# Designing a minibinder against a Clostridium sporulation protein

A tyrosine, offering both an aromatic ring and a hydroxyl group, stood out in the site chosen on the Stage 0 sporulation protein A homolog from Clostridium. It sat on a helix alongside two methionines and a phenylalanine, with polar loops nearby.

Target sequence, possibly one domain of the protein: MKKKILVVDDSSYMRMFLTKIIKKTDKYLVFDAPEKDYAIDVFNTVKPDIVTLDLDISENRWGGMEVLTEMIKINPETVVIIITASGDESIKEECMKLGAKNYIKKPVDTGVLLKTIEQYL

Starting minibinder, 66 residues: MSDEVLEMLLEELDRFEEVEDPEEAKKLLEEFEEKIEEVPDPKDRKDAEQQKEHLREMYEEIKEKQ

Predicted complex (target, then binder):
Amino acid sequence: MKKKILVVDDSSYMRMFLTKIIKKTDKYLVFDAPEKDYAIDVFNTVKPDIVTLDLDISENRWGGMEVLTEMIKINPETVVIIITASGDESIKEECMKLGAKNYIKKPVDTGVLLKTIEQYL
Amino acid sequence: MSDEVLEMLLEELDRFEEVEDPEEAKKLLEEFEEKIEEVPDPKDRKDAEQQKEHLREMYEEIKEKQ
Repeated sequence: MKKKILVVDDSSYMRMFLTKIIKKTDKYLVFDAPEKDYAIDVFNTVKPDIVTLDLDISENRWGGMEVLTEMIKINPETVVIIITASGDESIKEECMKLGAKNYIKKPVDTGVLLKTIEQYL
Repeated sequence: MSDEVLEMLLEELDRFEEVEDPEEAKKLLEEFEEKIEEVPDPKDRKDAEQQKEHLREMYEEIKEKQ
């Protein structure tokens, strides 16, 4: 059975881009969500193996960390890969402390994304 | 509406992954820059602008192989 990946980003461009890259492999089922509440609903329904998560998905800078915290609380085994424009090392360290498994800074390199996903399968 | 512009941007990213000719790469980069201006949503535009800078780095690498 194909592994399931949930893409969370409030940019339609990024959701379409990441979905396209991941679907080209023909290895995964891909779902997406544009904001926190929908992302949590899909997470509970689909039970994805991997989540890619942007930190800037709500009205303020903390929206993505709220999603990360909630998903890990629901399932501590979830693999969350942060993909965000925020390159601050302290933000990266905080995400890893909260339970993220990896962190990719935008712009996204296709090869790096796919290799990162494969690490957790 | 805006989905069509975004799809065109994504198709150009796909073409850029395969290009080896510096002149084709330059043309693709210029087309990408022009299409970003048609993107209405600021969040989409910001992400596309960041991806454009990645394409510029790729273009410079293609030129250096010549």

The binder laid its first and third helices against this tyrosine, Tyr13, and its neighbors. Each design added one or two swaps to the working design, the best found up to then, and was compared with it. None of these binders was made or assayed; all structures and binding effects were computed.

## Design 1

Asp47Asn and Ala48Glu, both in helix 3, were expected to hurt binding severely. The binder's Asp47 had formed a salt bridge with target Lys106, while Ala48 rested against target Tyr13. The variant had no reliable docked structure, so the cause remained uncertain, though a charged glutamate may have fitted poorly beside the ring.

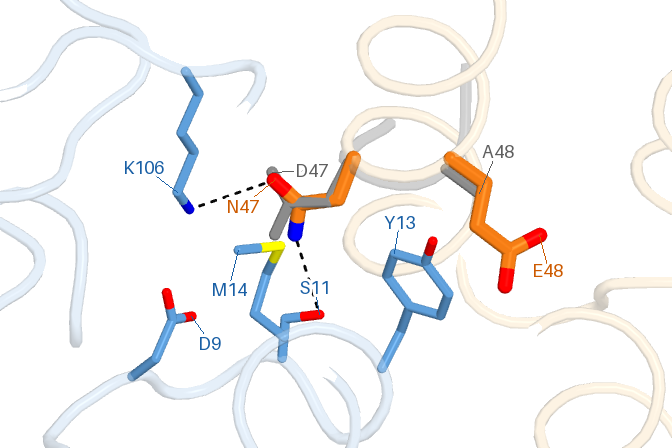
Asp47Asn and Ala48Glu near target Asp9, Ser11, Tyr13, Met14 and Lys106, with old side chains gray, new ones orange and target residues blue. Each close-up shows one of several predicted models, with close polar atoms joined by dashes; some don't hold up in repeat predictions, and the text doesn't count them.

## Design 2

With Leu9Met in helix 1 and Gln51Glu in helix 3, the modelled interaction got weaker. Position 9 lost its contact with target Tyr13. Gln51 had leaned on target Phe17 and hydrogen-bonded to the Val108 backbone; glutamate did neither, perhaps because it normally cannot donate a hydrogen bond.

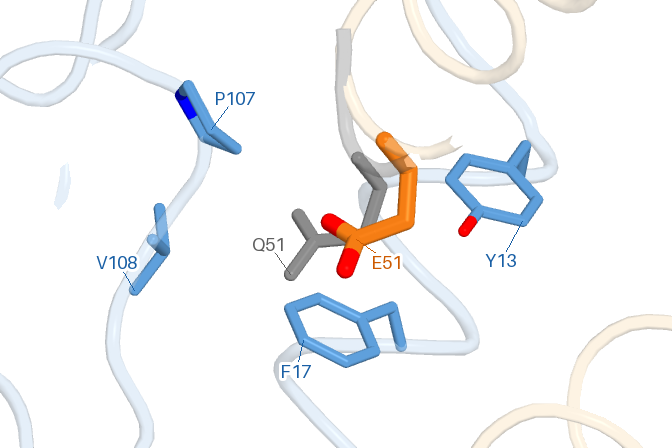
Gln51Glu near target Tyr13, Phe17, Pro107 and Val108.

## Design 3

The helix 1 pair Leu6Met and Glu7Leu was predicted to bind worse. Position 6 still touched target Ser12, Tyr13 and Met16, and position 7 still touched Met16. Farther away, binder Asp47 stopped packing against target Lys106, but the local contacts offered no explanation.

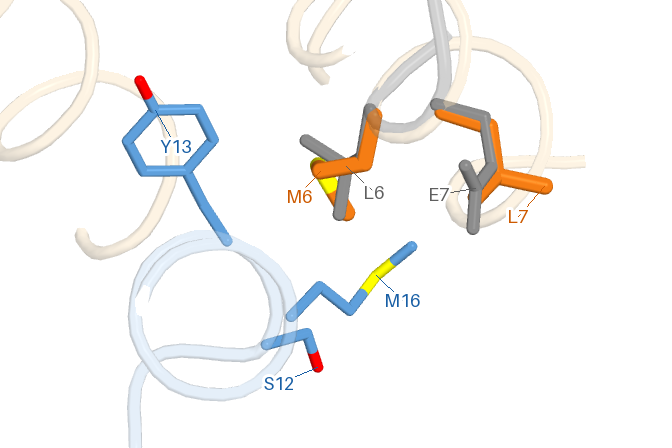
Leu6Met and Glu7Leu beside target Ser12, Tyr13 and Met16.

## Design 4

Glu7Val alone left predicted binding essentially unchanged. Glutamate had lain against target Met16, which the shorter valine only grazed, suggesting that this contact contributed little. The starting sequence remained the working design.

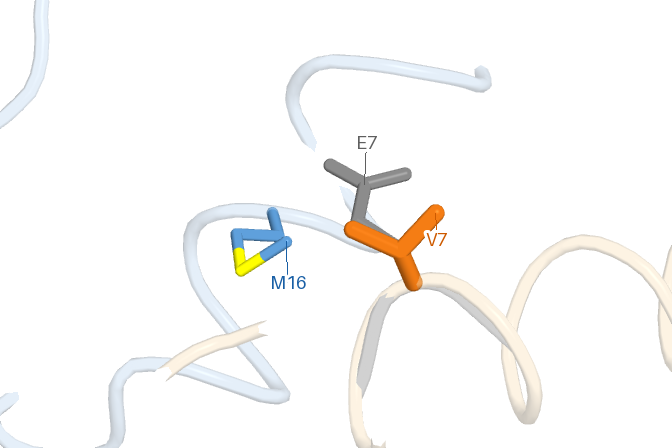
Glu7Val beside target Met16.

## Design 5

Gln50Met, in helix 3, was expected to enhance affinity. Glutamine had only brushed target Ala85, Lys106 and Pro107, whereas methionine settled against all three. Its flexible, nonpolar chain probably suited the alanine, the proline ring and the hydrocarbon stem of the lysine. This became the working design.

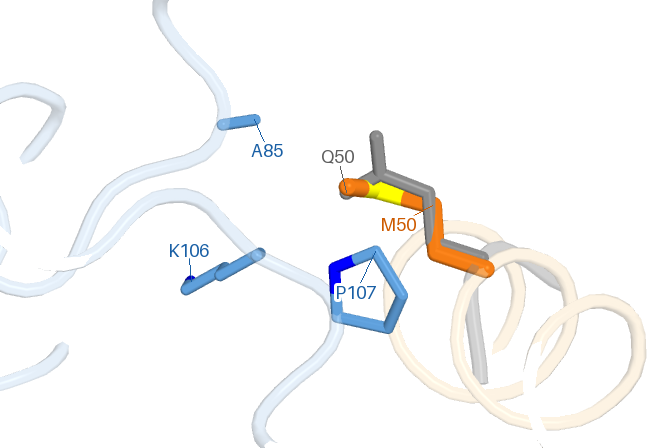
Gln50Met near target Ala85, Lys106 and Pro107.

## Design 6

Combining Leu10Phe in helix 1 with Lys43Tyr in helix 3 made the design far inferior by the score. Leu10 had nestled among target Tyr13, Met16, Phe17 and Lys20, and Lys43 had paired with target Asp10. No dependable binding arrangement emerged; crowding at position 10, loss of the charge pair, or both could have been responsible.

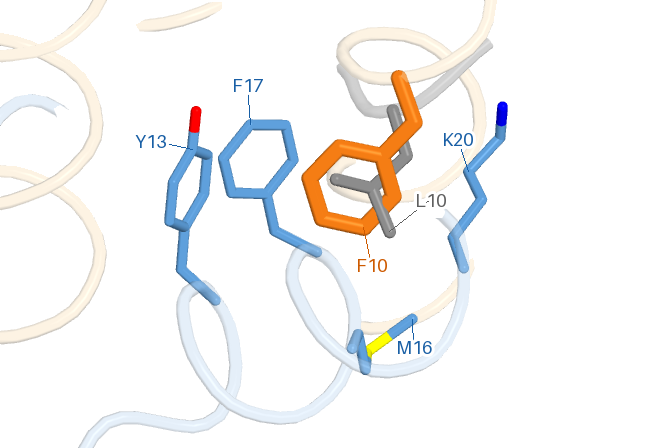
Leu10Phe near target Tyr13, Met16, Phe17 and Lys20.

## Design 7

Glu17Asp in helix 1 and Ala48Met in helix 3 were expected to reduce affinity. The shorter aspartate lost a hydrogen bond to target Thr110. Met48 still met target Tyr13, but binder Leu9 no longer did, hinting that extra bulk disturbed the fit around the ring.

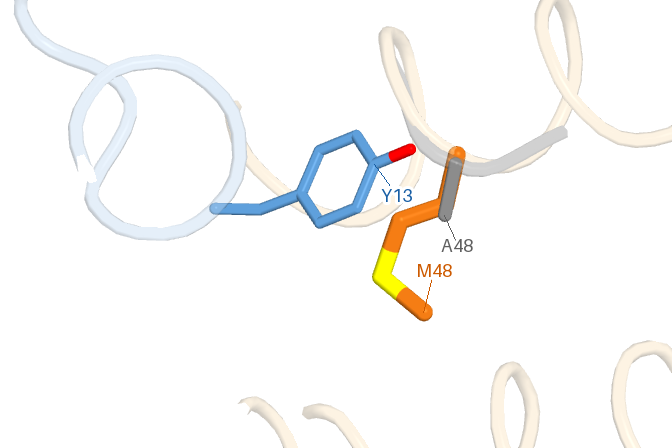
Ala48Met beside target Tyr13.

## Design 8

The modelled interaction became much weaker with Leu6Ser and Glu18Asp, both in helix 1. Serine kept touching target Tyr13 and Met16 but lost Ser12. Position 18 had no lasting target contact in either form, so the loss of leucine's nonpolar bulk was the likelier cause.

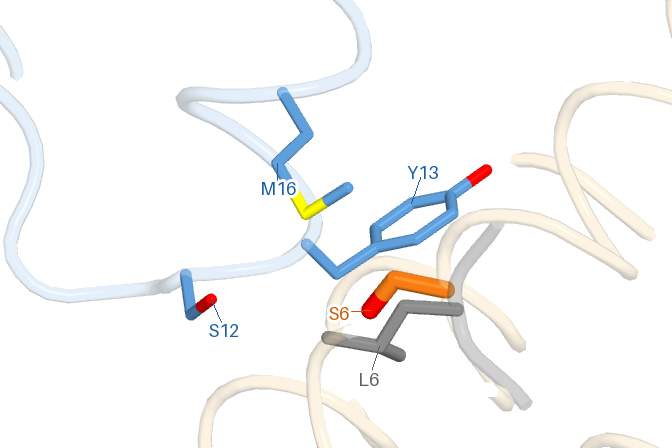
Leu6Ser near target Ser12, Tyr13 and Met16.

## Design 9

Met8Glu in helix 1 and Met50Leu in helix 3 were together expected to help. Neither residue at position 8 engaged the target steadily, and Leu50 retained only target Pro107 of methionine's three partners. The contacts did not explain the gain. Both swaps entered the working design.

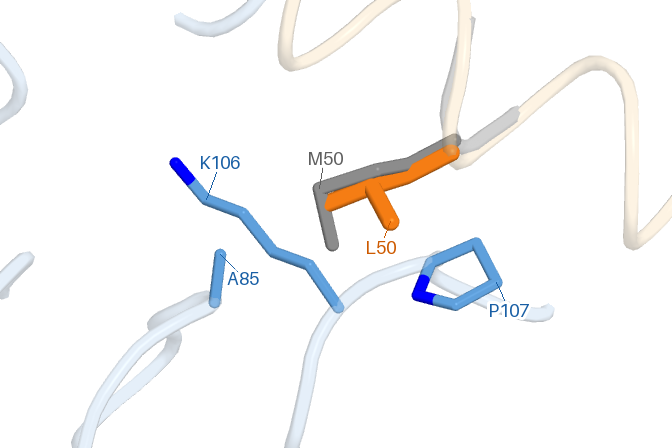
Met50Leu near target Ala85, Lys106 and Pro107.

## Design 10

A binder carrying Leu6Val and Lys43Val was predicted to bind worse. Val6 fell short of target Ser12, and Val43 touched target Asp10 and Ser11 but could form no salt bridge. Binder Leu50 also left target Pro107. A new salt bridge from binder Glu11 to target Lys20 apparently did not compensate.

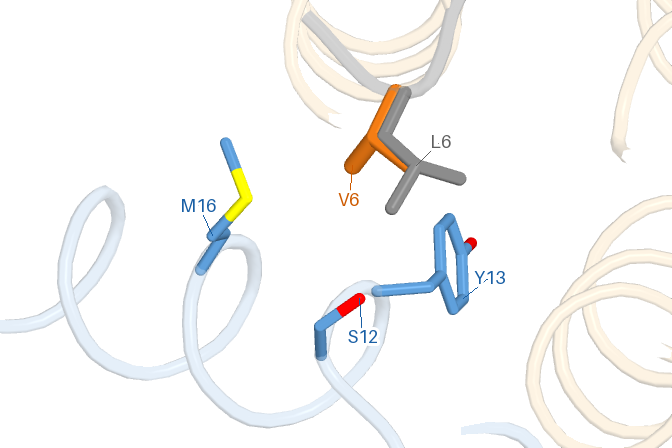
Leu6Val near target Ser12, Tyr13 and Met16.

## Design 11

Leu10Gly, on its own, was expected to reduce affinity sharply. Leucine had covered target Tyr13, Met16 and Phe17; glycine merely skimmed Met16 and Lys20, and binder Leu6 lost Met16 too. Removing the side chain probably hollowed out the hydrophobic center of the interface and may have loosened helix 1.

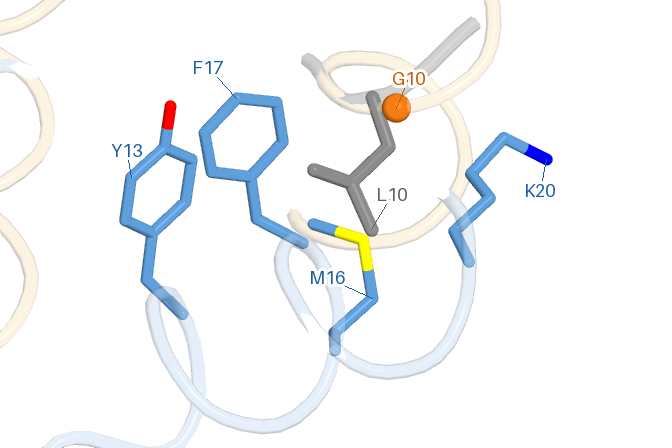
Leu10Gly near target Tyr13, Met16, Phe17 and Lys20.

## Design 12

Gln51Phe was inferior by the score. The ring reached target Tyr13, Met14, Phe17 and Pro107, but the hydrogen bond to the Val108 backbone disappeared. So did the salt bridges from binder Asp14 to target Lys24 and from binder Lys43 to target Asp10. The broader packing seemingly came at the expense of polar contacts.

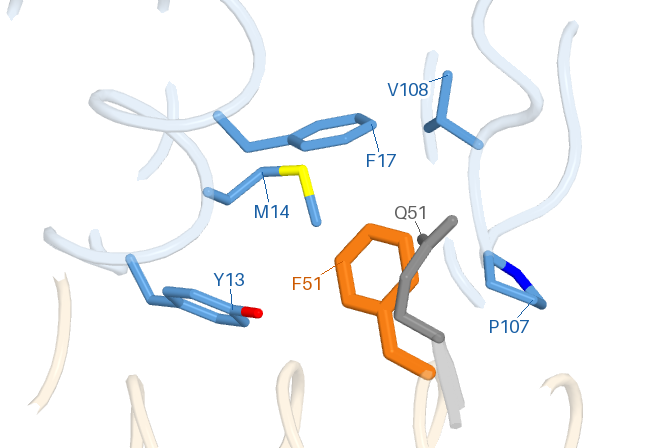
Gln51Phe among target Tyr13, Met14, Phe17, Pro107 and Val108.

## Design 13

With Asp47Asn and Gln51Asn, the modelled interaction got stronger. Asn47 kept the hydrogen bond to target Ser11 and replaced the Lys106 salt bridge with a hydrogen bond, while removing a negative charge near target Asp9. Asn51 stayed against target Phe17 and traded its Val108 hydrogen bond for one to Tyr13. Elsewhere, binder Glu17 paired with target Lys24, and binder Leu50 moved from target Pro107 to Lys106.

Neither swap was isolated, and both joined the working design. The tolerance of Asn47 here pointed toward Ala48Glu as the problem in design 1, although the backgrounds differed.

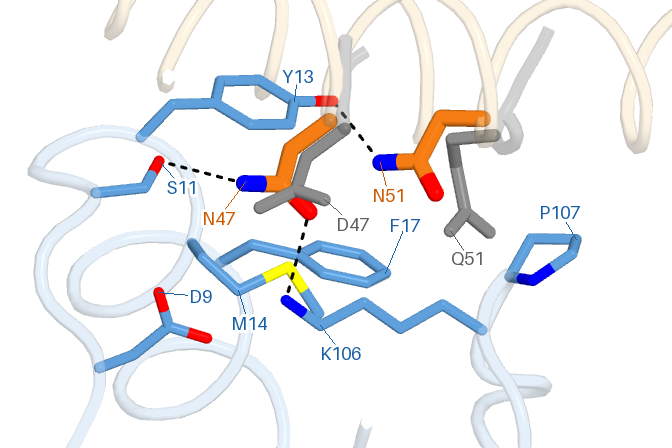
Asp47Asn and Gln51Asn near target Asp9, Ser11, Tyr13, Met14, Phe17, Lys106 and Pro107.

## Design 14

Asp14Ile, in helix 1, was expected to hurt. Isoleucine lay against target Lys20 but could not replace aspartate's salt bridge to it, and binder Glu17 lost its bridge to target Lys24. This positively charged edge appeared to prefer acidic partners.

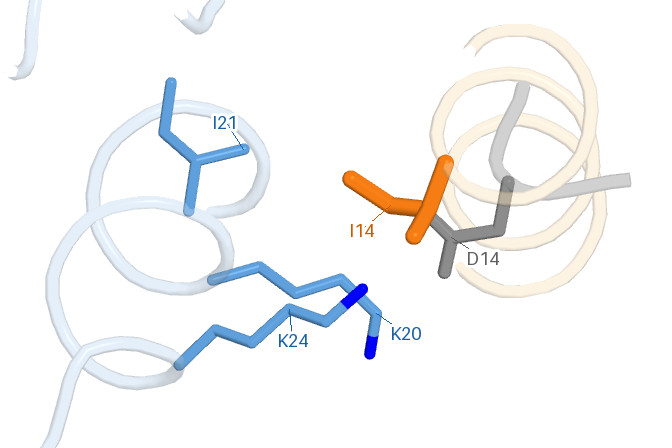
Asp14Ile near target Lys20, Ile21 and Lys24.

## Design 15

Predicted binding was worse with Leu13Gln in helix 1 and Asn47Leu in helix 3. The binder's Gln13 kept target Phe17 and gained a hydrogen bond to target Tyr13. Leu47 preserved packing on target Tyr13 and Met14 but gave up hydrogen bonds to Ser11 and Lys106, a plausible source of the decline.

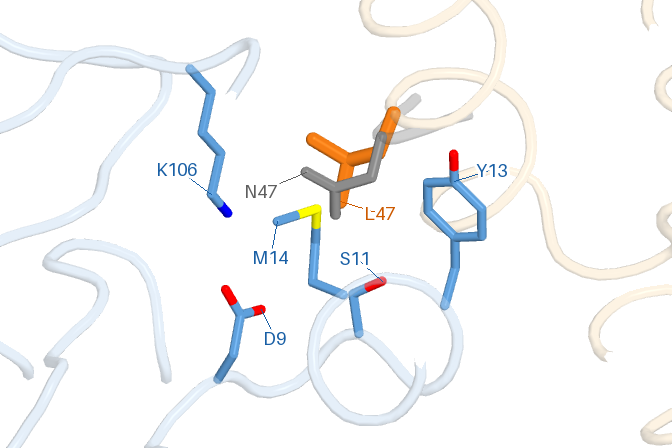
Asn47Leu near target Asp9, Ser11, Tyr13, Met14 and Lys106.

## Design 16

Asp44Phe and Leu50Ile, both in helix 3, were expected to hurt greatly. The complex could not be modelled with confidence. Asp44 had hydrogen-bonded to target Ser11 and the backbone of Ser12 and Tyr13, which phenylalanine's side chain could not do. That seemed the larger disruption, though replacing Leu50 beside target Lys106 may have contributed.

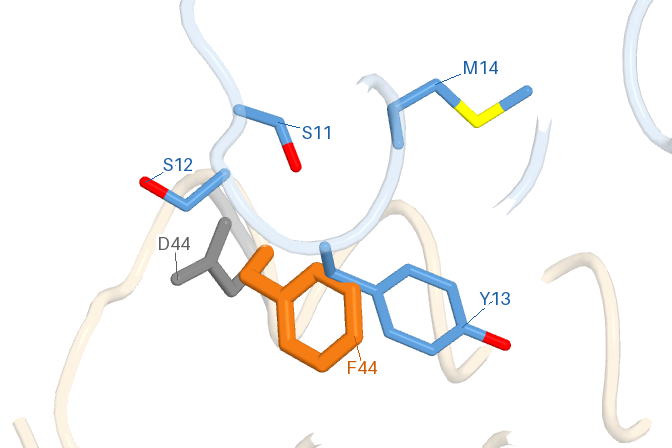
Asp44Phe, laid onto the earlier design's pose, near target Ser11, Ser12, Tyr13 and Met14.

## Design 17

Leu10Asn in helix 1 and His54Asn in helix 3 gave a design predicted to bind far worse. Asn10 hydrogen-bonded to target Tyr13 and kept Phe17 but lost Met16. Asn54 stayed on target Pro107 and added a hydrogen bond to the Val108 backbone. These new bonds probably could not repay the cost of putting a polar group in the hydrophobic center.

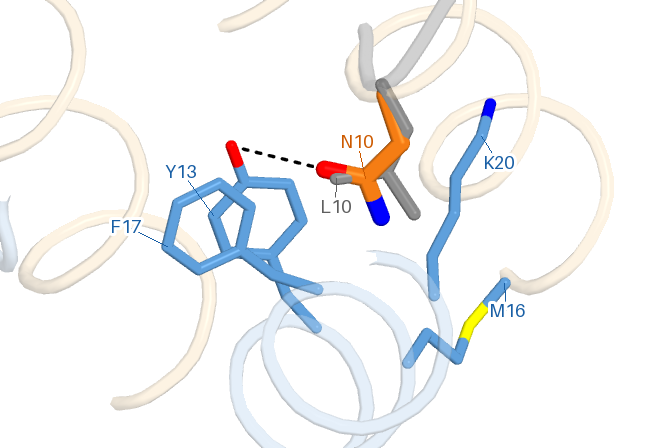
Leu10Asn near target Tyr13, Met16, Phe17 and Lys20.

## The final design

Design 13 was the best overall, carrying Met8Glu, Asp47Asn, Gln50Leu and Gln51Asn relative to the start. It was predicted to bind far better than the starting sequence, and its interface was modelled with confidence.

Final sequence: MSDEVLEELLEELDRFEEVEDPEEAKKLLEEFEEKIEEVPDPKDRKNAELNKEHLREMYEEIKEKQ

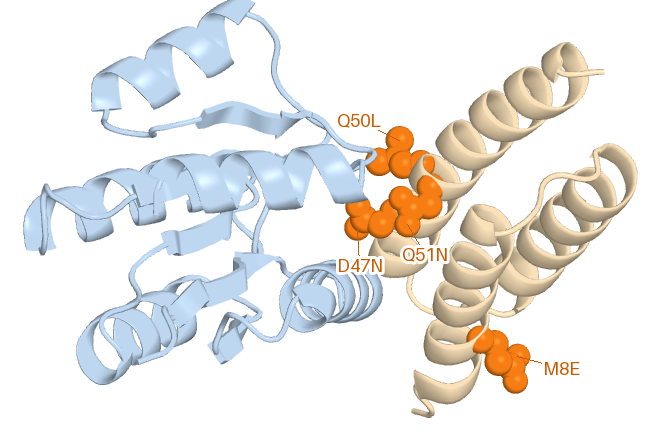
The final complex, with the target pale blue, the binder pale orange and side chains that differ from the start as orange spheres.

## What the target wants from a binder

The predictions favored medium-sized hydrophobic side chains over target Tyr13, Met16 and Phe17. Binder Leu10 had the clearest support, and every design that replaced Leu6 also scored lower. Leucines 9 and 13 and a small Ala48 completed this packing, though they were changed only in paired swaps. Position 50 did better with methionine or leucine, near target Lys106 and Pro107.

Around that center, the models favored matched polar groups on the binder: Asp44 for target Ser11 and the adjoining backbone, Asn47 with Asn51 for target Ser11, Lys106 and Tyr13, and Lys43 for target Asp10. Acidic residues at positions 14 and 17 suited target Lys20 and Lys24.

The predictions argued against emptying position 10 or making it polar, adding bulk at 48 or 51, and exchanging the polar side chains at 14, 43, 44 or 47 for hydrophobic ones. Much of that advice rested on paired swaps, making the single changes at 10, 14, 50 and 51 the firmest guides.